A methionine on one helix of the target, an SCP2 domain-containing protein from Bacillales, nestles against the framework of the starting nanobody. Around it, the site spans helices, a strand and connecting loops.

Target sequence: MVKTIKEYSLADLMERIEEIFNANPGPLRGFEAVVQYDVYGEDKGTYQHTFKDGKLTIIKGVETTPHCTMQLSYDNFKKFVLGKQSGTMALLTGKVRVVGNISIGLKIESILRRYNIREPF

Starting nanobody: QVQLVESGGGMVQPGGSLRLSCAASGFIFSNELLGWVRRAPGKGPEWVSSILQDGGIILYADSVKGRFTISRDNAKNTLYLQMNSLKPEDTALYYCAKIAAAKNGNFSDWGQGTQVTVSS

Folding the sequences together gives this model.
Amino acid sequence: MVKTIKEYSLADLMERIEEIFNANPGPLRGFEAVVQYDVYGEDKGTYQHTFKDGKLTIIKGVETTPHCTMQLSYDNFKKFVLGKQSGTMALLTGKVRVVGNISIGLKIESILRRYNIREPF
Amino acid sequence: QVQLVESGGGMVQPGGSLRLSCAASGFIFSNELLGWVRRAPGKGPEWVSSILQDGGIILYADSVKGRFTISRDNAKNTLYLQMNSLKPEDTALYYCAKIAAAKNGNFSDWGQGTQVTVSS
Repeated sequence: MVKTIKEYSLADLMERIEEIFNANPGPLRGFEAVVQYDVYGEDKGTYQHTFKDGKLTIIKGVETTPHCTMQLSYDNFKKFVLGKQSGTMALLTGKVRVVGNISIGLKIESILRRYNIREPF
Repeated sequence: QVQLVESGGGMVQPGGSLRLSCAASGFIFSNELLGWVRRAPGKGPEWVSSILQDGGIILYADSVKGRFTISRDNAKNTLYLQMNSLKPEDTALYYCAKIAAAKNGNFSDWGQGTQVTVSS
């Protein structure tokens, strides 16, 4: 059964991201950070993405102090993951709020662009 | 007060090149994530490129990748955009932008822009 990104819940999308990144972990090499997503709107939740030892681990909730927290709607989170919304424009237009190290946010966007997370159609 | 002053725009034929400059003042330049945004006639703002404080990470929009090169000189408080292989669809008002963390979702951190026109 093929799902599109439009059909994913937030939890499903987080699982998909973890799968895609860890199946091809090369772009993660040497990157260590804890990135928190506070997602609100149509679907919501707080998730931590831990990058360590060339691997991404995603948990729901807060386990540690994040280096960078991104606060955005689920619609804008989907656009960001799909490469349809630059983090720079989202910051400049108020569609995302970043607390902590904003340079980590740019690094995450750089890593995301090396993966092809697309809707199957 | 934050000031960003773009220059280097002009009229060129398709395939031509231009180099934009952005002179910055009123903030600690080396501490800030910077970028270029453009506004084509009748359209909203479109992100072009971003550059990390030390130049270590650079991102480009797919539409300009391979043709445009962003750079910064922190000693001169200047941001640059080298634009090669220009196309008519690159015609736009180009803005230098300071990209700040949280709560800076307005255009007050943008320059006045410099016009780039690419026409045959």

All structures and outcomes here are computed predictions, and none has been checked in the laboratory. Numbering is sequential along each chain, not by an antibody scheme. Target residues are labelled as such, and all others belong to the binder. Each round starts from the best design so far.

## Round 1

A102 in CDR3 rests against target R97 and shares a backbone hydrogen bond with target V98. What does A102D do?

Result: The variant comes out behind in the prediction and has no reliable pose. Aspartate might seem suited to a nearby arginine, but the cost of stripping water from its charge may outweigh any attraction.

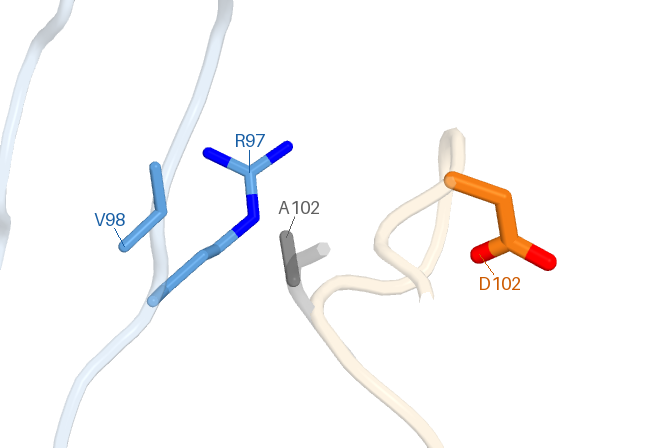
A102D is overlaid on the earlier pose, with the old side chain gray, the new one orange and target R97 and V98 blue. Dashes in these pictures mark polar contacts in a single prediction; the text goes by what most predictions agree on, which may be fewer bonds.

## Round 2

G105 in CDR3 has no consistent contact with the target. How does G105A fare?

Result: The modelled interaction is about the same, so glycine stays. The added methyl only grazes target L91 and G94, probably burying too little surface to matter.

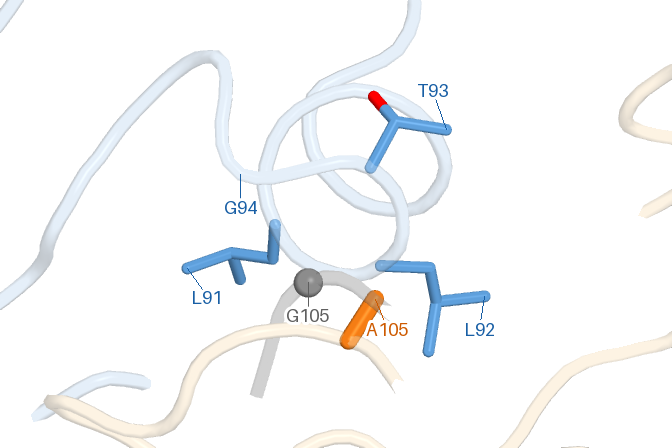
G105A is shown with target L91, L92, T93 and G94.

## Round 3

What happens when A102G removes the methyl from the alanine beside target R97 and V98?

Result: The modelled interaction gets weaker, and the binder's placement is uncertain. Glycine can still form backbone hydrogen bonds, so lost packing or a floppier loop is a plausible cause.

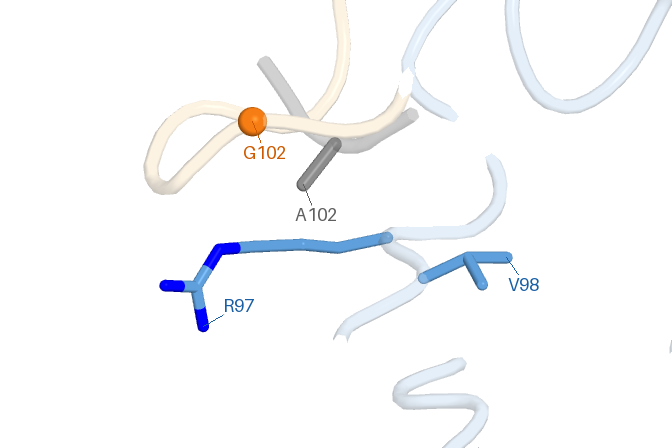
A102G appears beside target R97 and V98.

## Round 4

L52 in CDR2 lies against target S103 and L106. What follows from the polar substitution L52N?

Result: This design comes out ahead in the prediction, and L52N is carried forward. N52 hydrogen-bonds to target S103, which L33 now also touches. An amide likely suits that serine's hydroxyl better than a hydrocarbon does.

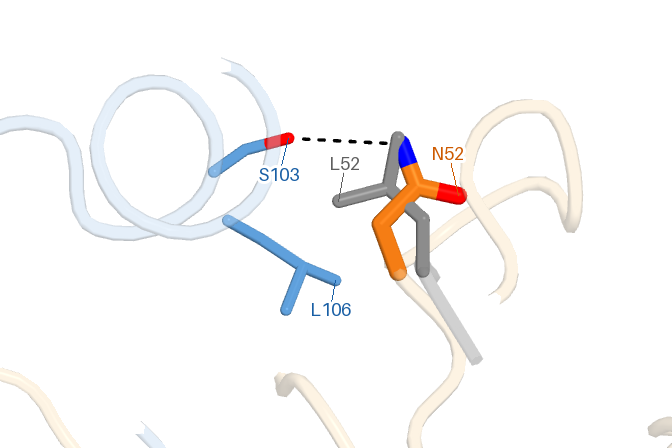
L52N is drawn with target S103 and L106.

## Round 5

I57 in CDR2 touches target L106 and K107, while I99 in CDR3 touches target T88 and L91. How do I57T and I99Y fare together?

Result: The pair falls far behind in the prediction, with no dependable pose. Threonine offers less nonpolar surface and tyrosine needs more room, so either could be responsible.

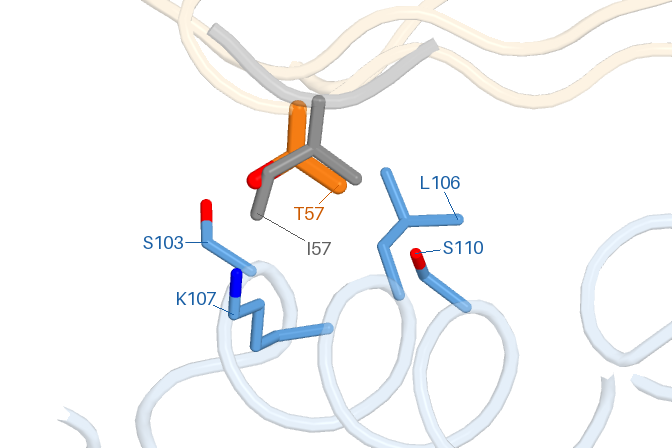
I57T is shown with target S103, L106, K107 and S110.

## Round 6

Q53 in CDR2 hydrogen-bonds to target S103, near where I57 meets target L106 and K107. What comes of combining Q53H and I57Y?

Result: The modelled interaction gets much weaker, and no trustworthy pose emerges. Both mutations introduce rings beside the same helix, and this round cannot separate their effects.

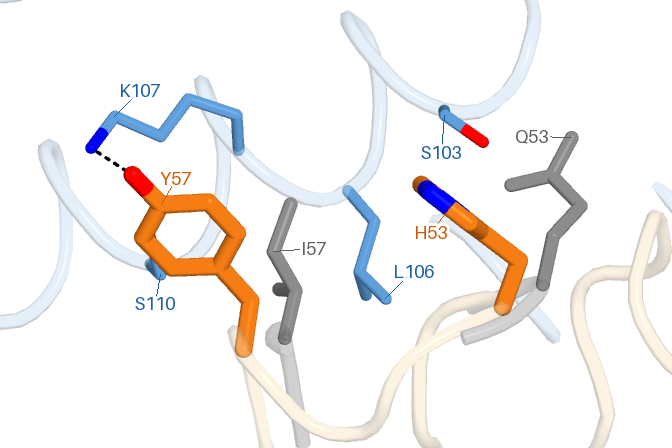
Q53H and I57Y appear with target S103, L106, K107 and S110.

## Round 7

What if Q53H alone replaces the glutamine bonded to target S103?

Result: The prediction is essentially level, and Q53 stays. H53 merely brushes target S103, and L33 loses its contact with that serine. This tolerance points to I57Y, perhaps through its bulk, as the main problem in round 6.

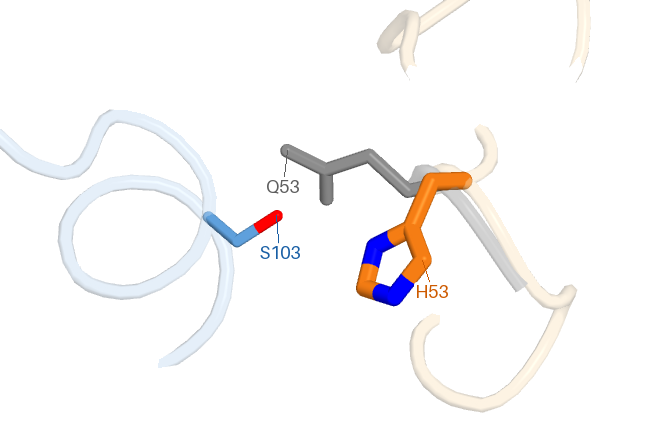
Q53H is drawn beside target S103.

## Round 8

L59 in CDR2 sits against target L106, E109 and S110. How does the aromatic swap L59F turn out?

Result: It lands far behind in the prediction, without a settled pose. Phenylalanine is also hydrophobic, so the trouble is probably the fit of a larger, flat ring against this helix.

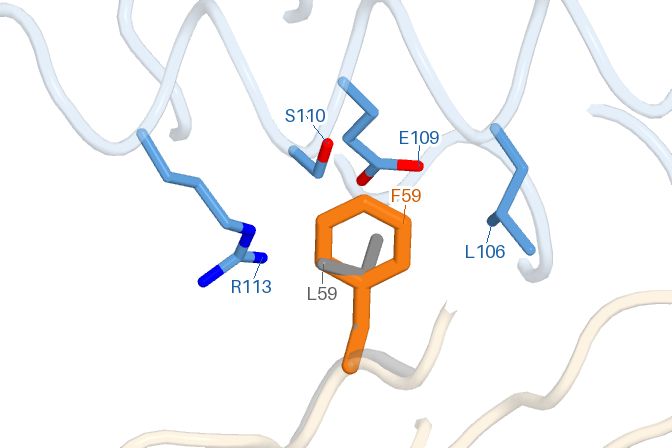
L59F is overlaid on the earlier pose with target L106, E109, S110 and R113.

## Round 9

L33 in CDR1 contacts target I102, S103 and L106. What is the effect of L33W?

Result: The modelled interaction becomes far weaker, and the binder cannot be placed reliably. The space that holds leucine is likely too tight for an indole.

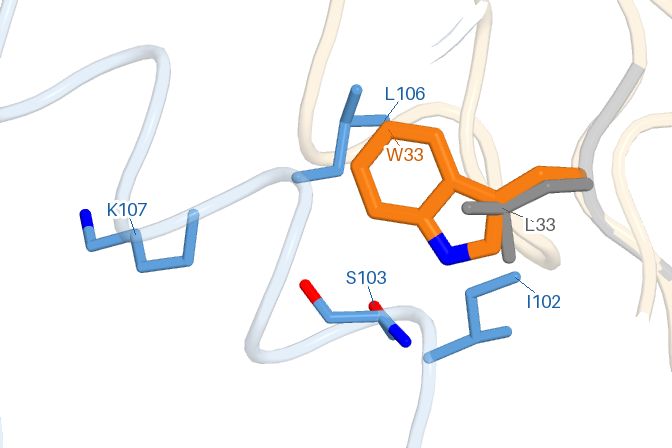
L33W is overlaid on the earlier pose with target I102, S103, L106 and K107.

## Round 10

L59 meets target L106, E109 and S110, while K98 in CDR3 just reaches target L92. What do L59H and K98L do together?

Result: The variant comes out far behind in the prediction and lacks a credible pose. Another ring at position 59 echoes round 8, although K98L may share the blame.

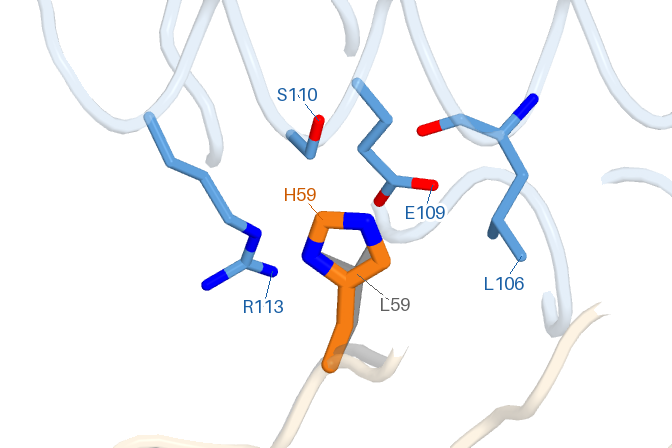
L59H is overlaid on the earlier pose with target L106, E109, S110 and R113.

## Round 11

E32 in CDR1 makes no lasting contact with the target. What happens when E32D shortens it, keeping the charge?

Result: The modelled interaction gets stronger, and E32D is kept. D32 has no steady contact either, but CDR3 gains some: I99 reaches target L92, the N104 backbone hydrogen-bonds to target R97, and N106 bonds to the backbone of target V98. Meanwhile, L33 leaves target S103 and framework P45 leaves target M89. The effect seems indirect, perhaps through loop shape, and the contacts do not reveal its cause.

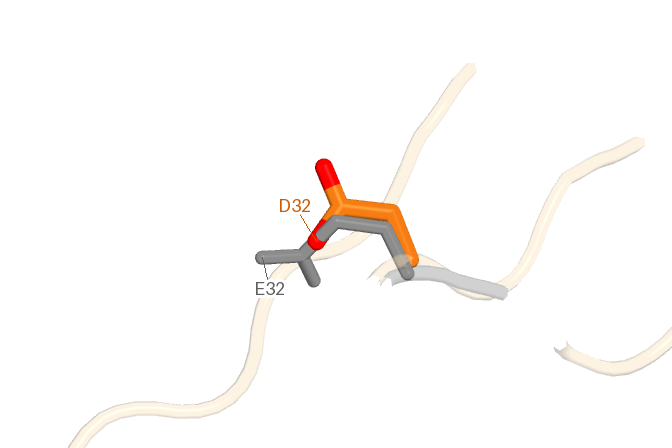
E32D is shown with no target residue close enough to draw.

## Round 12

I57 lies against target L106 and K107, and A101 in CDR3 against target I102. How do I57A and A101S fare?

Result: Together they come out behind in the prediction. A57 keeps target L106 but loses target K107, while S101 keeps target I102 and hydrogen-bonds to the backbone of target G100. Lost packing may outweigh the new bond, but neither mutation is tried alone.

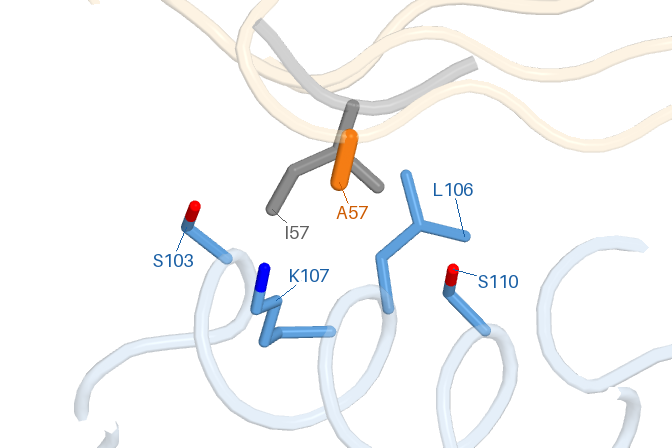
I57A appears with target S103, L106, K107 and S110.

## Round 13

In the best design so far, Q53 only skims target S103. What does Q53H do in this setting?

Result: The modelled interaction holds roughly steady, and the mutation is not kept. H53 does hydrogen-bond to target S103, but that bond may simply replace one with water.

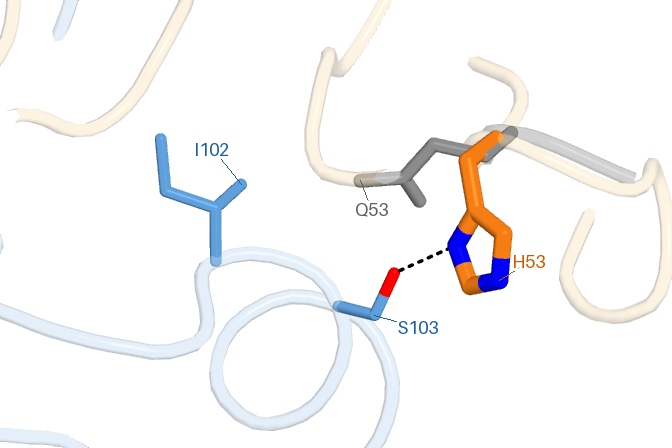
Q53H is drawn with target I102 and S103.

## Round 14

A97 in CDR3 rests on target L92, and L59 on target L106, E109 and S110. What follows from L59H with A97M?

Result: The modelled interaction weakens sharply, leaving no reliable pose. Histidine at position 59 is again a suspect, though the longer methionine could also crowd target L92.

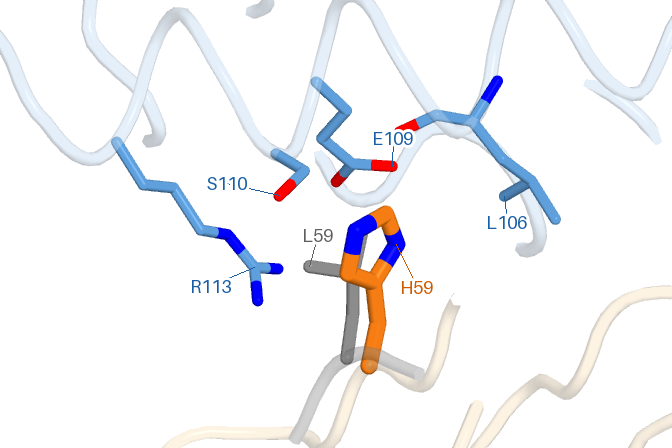
L59H is shown with target L106, E109, S110 and R113.

## Round 15

G105 now lightly touches target R97, V98 and V99, while L59 still meets target L106, E109 and S110. How does L59Y with G105R turn out?

Result: This pair ends far behind in the prediction, its pose unresolved. Every variant with a ring at position 59 has fared similarly, but arginine might also disturb CDR3 beside the target strand.

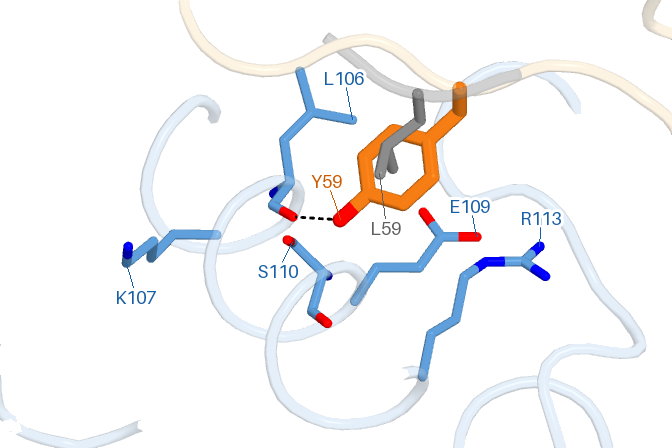
L59Y appears with target L106, K107, E109, S110 and R113.

## Round 16

Q53 skims target S103, and A102 no longer has a steady partner on the target. What happens with Q53H and A102T?

Result: The design comes out ahead in the prediction, and both mutations are carried forward. H53 hydrogen-bonds to target S103, and T102 grazes target V99 and G100. N31 in CDR1 gains hydrogen bonds to the backbone of target G100 and I102, and N106 adds a backbone-to-backbone bond with target V98, while S50 in CDR2 loses contact with target L106.

Since Q53H alone is neutral, A102T seems to matter, by itself or with histidine. Its branched side chain may steady the loop in a way that glycine and aspartate, tried in an earlier design, do not.

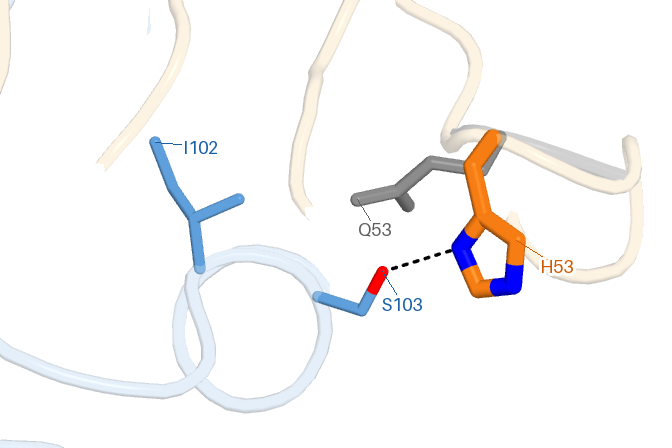
Q53H is shown beside target I102 and S103.

## Round 17

N106 in CDR3 bonds to the backbone of target V98 through both its backbone and its side chain. What does N106W do?

Result: The modelled interaction gets much weaker. W106 leans on target L91 instead, and N31 loses its bonds to target G100 and I102. A hydrophobic contact apparently cannot replace this polar network.

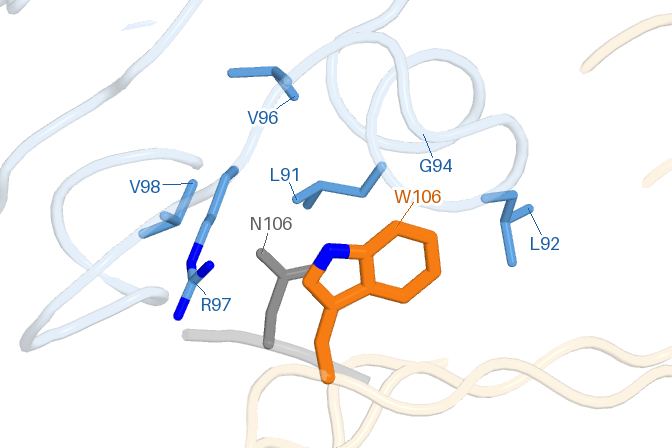
N106W is drawn with target L91, L92, G94, V96, R97 and V98.

## Round 18

I99 sits among target T88, L91, L92 and I102. How does I99Y fare alone?

Result: It comes out far behind in the prediction. Y99 retains only target T88 and L91. N106 loses its backbone-to-backbone bond with target V98, though it now rests against that residue, and S50 regains target L106. The ring probably fits poorly and shifts CDR3, which could also account for round 5.

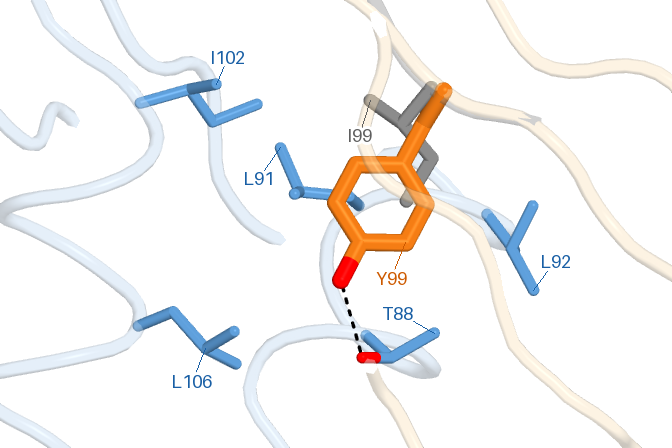
I99Y appears with target T88, L91, L92, I102 and L106.

## What this target wants

The best design overall comes from round 16. It carries E32D, L52N, Q53H and A102T, and is far ahead of the start in the prediction.

Final nanobody: QVQLVESGGGMVQPGGSLRLSCAASGFIFSNDLLGWVRRAPGKGPEWVSSINHDGGIILYADSVKGRFTISRDNAKNTLYLQMNSLKPEDTALYYCAKIAATKNGNFSDWGQGTQVTVSS

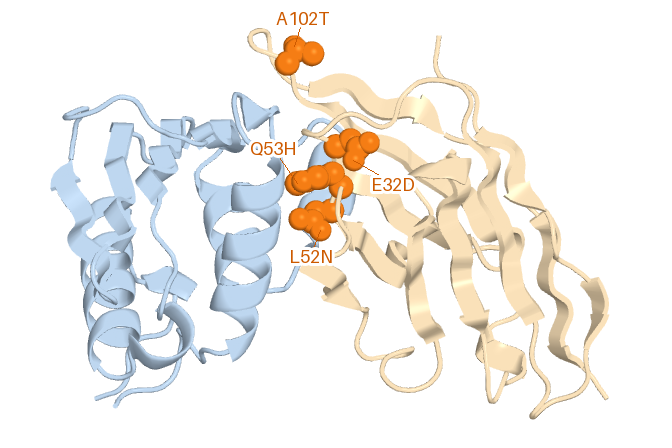
The final complex shows the target in pale blue and the binder in pale orange, with side chains that differ from the start as orange spheres.

The predictions favor aliphatic side chains against the target's helices: L33, I57 and L59 around target L106, and I99 among target T88, L91, L92 and I102. Framework V37 and W47 cover target M89, W110 meets target L92, and S50 hydrogen-bonds to target T88, although no round varies these positions.

Around that core, they favor compact hydrogen-bonding groups: N52 at target S103, and N31 and N106 along the backbone of target V98, G100 and I102. Position 53 accepts glutamine or histidine. Aspartate at 32 and threonine at 102, the latter tried only alongside H53, appear to help indirectly.

The predictions disfavor aromatic rings at binder positions 33, 59, 99 and probably 57, tryptophan at 106 and, at least in the starting design, glycine or aspartate at 102.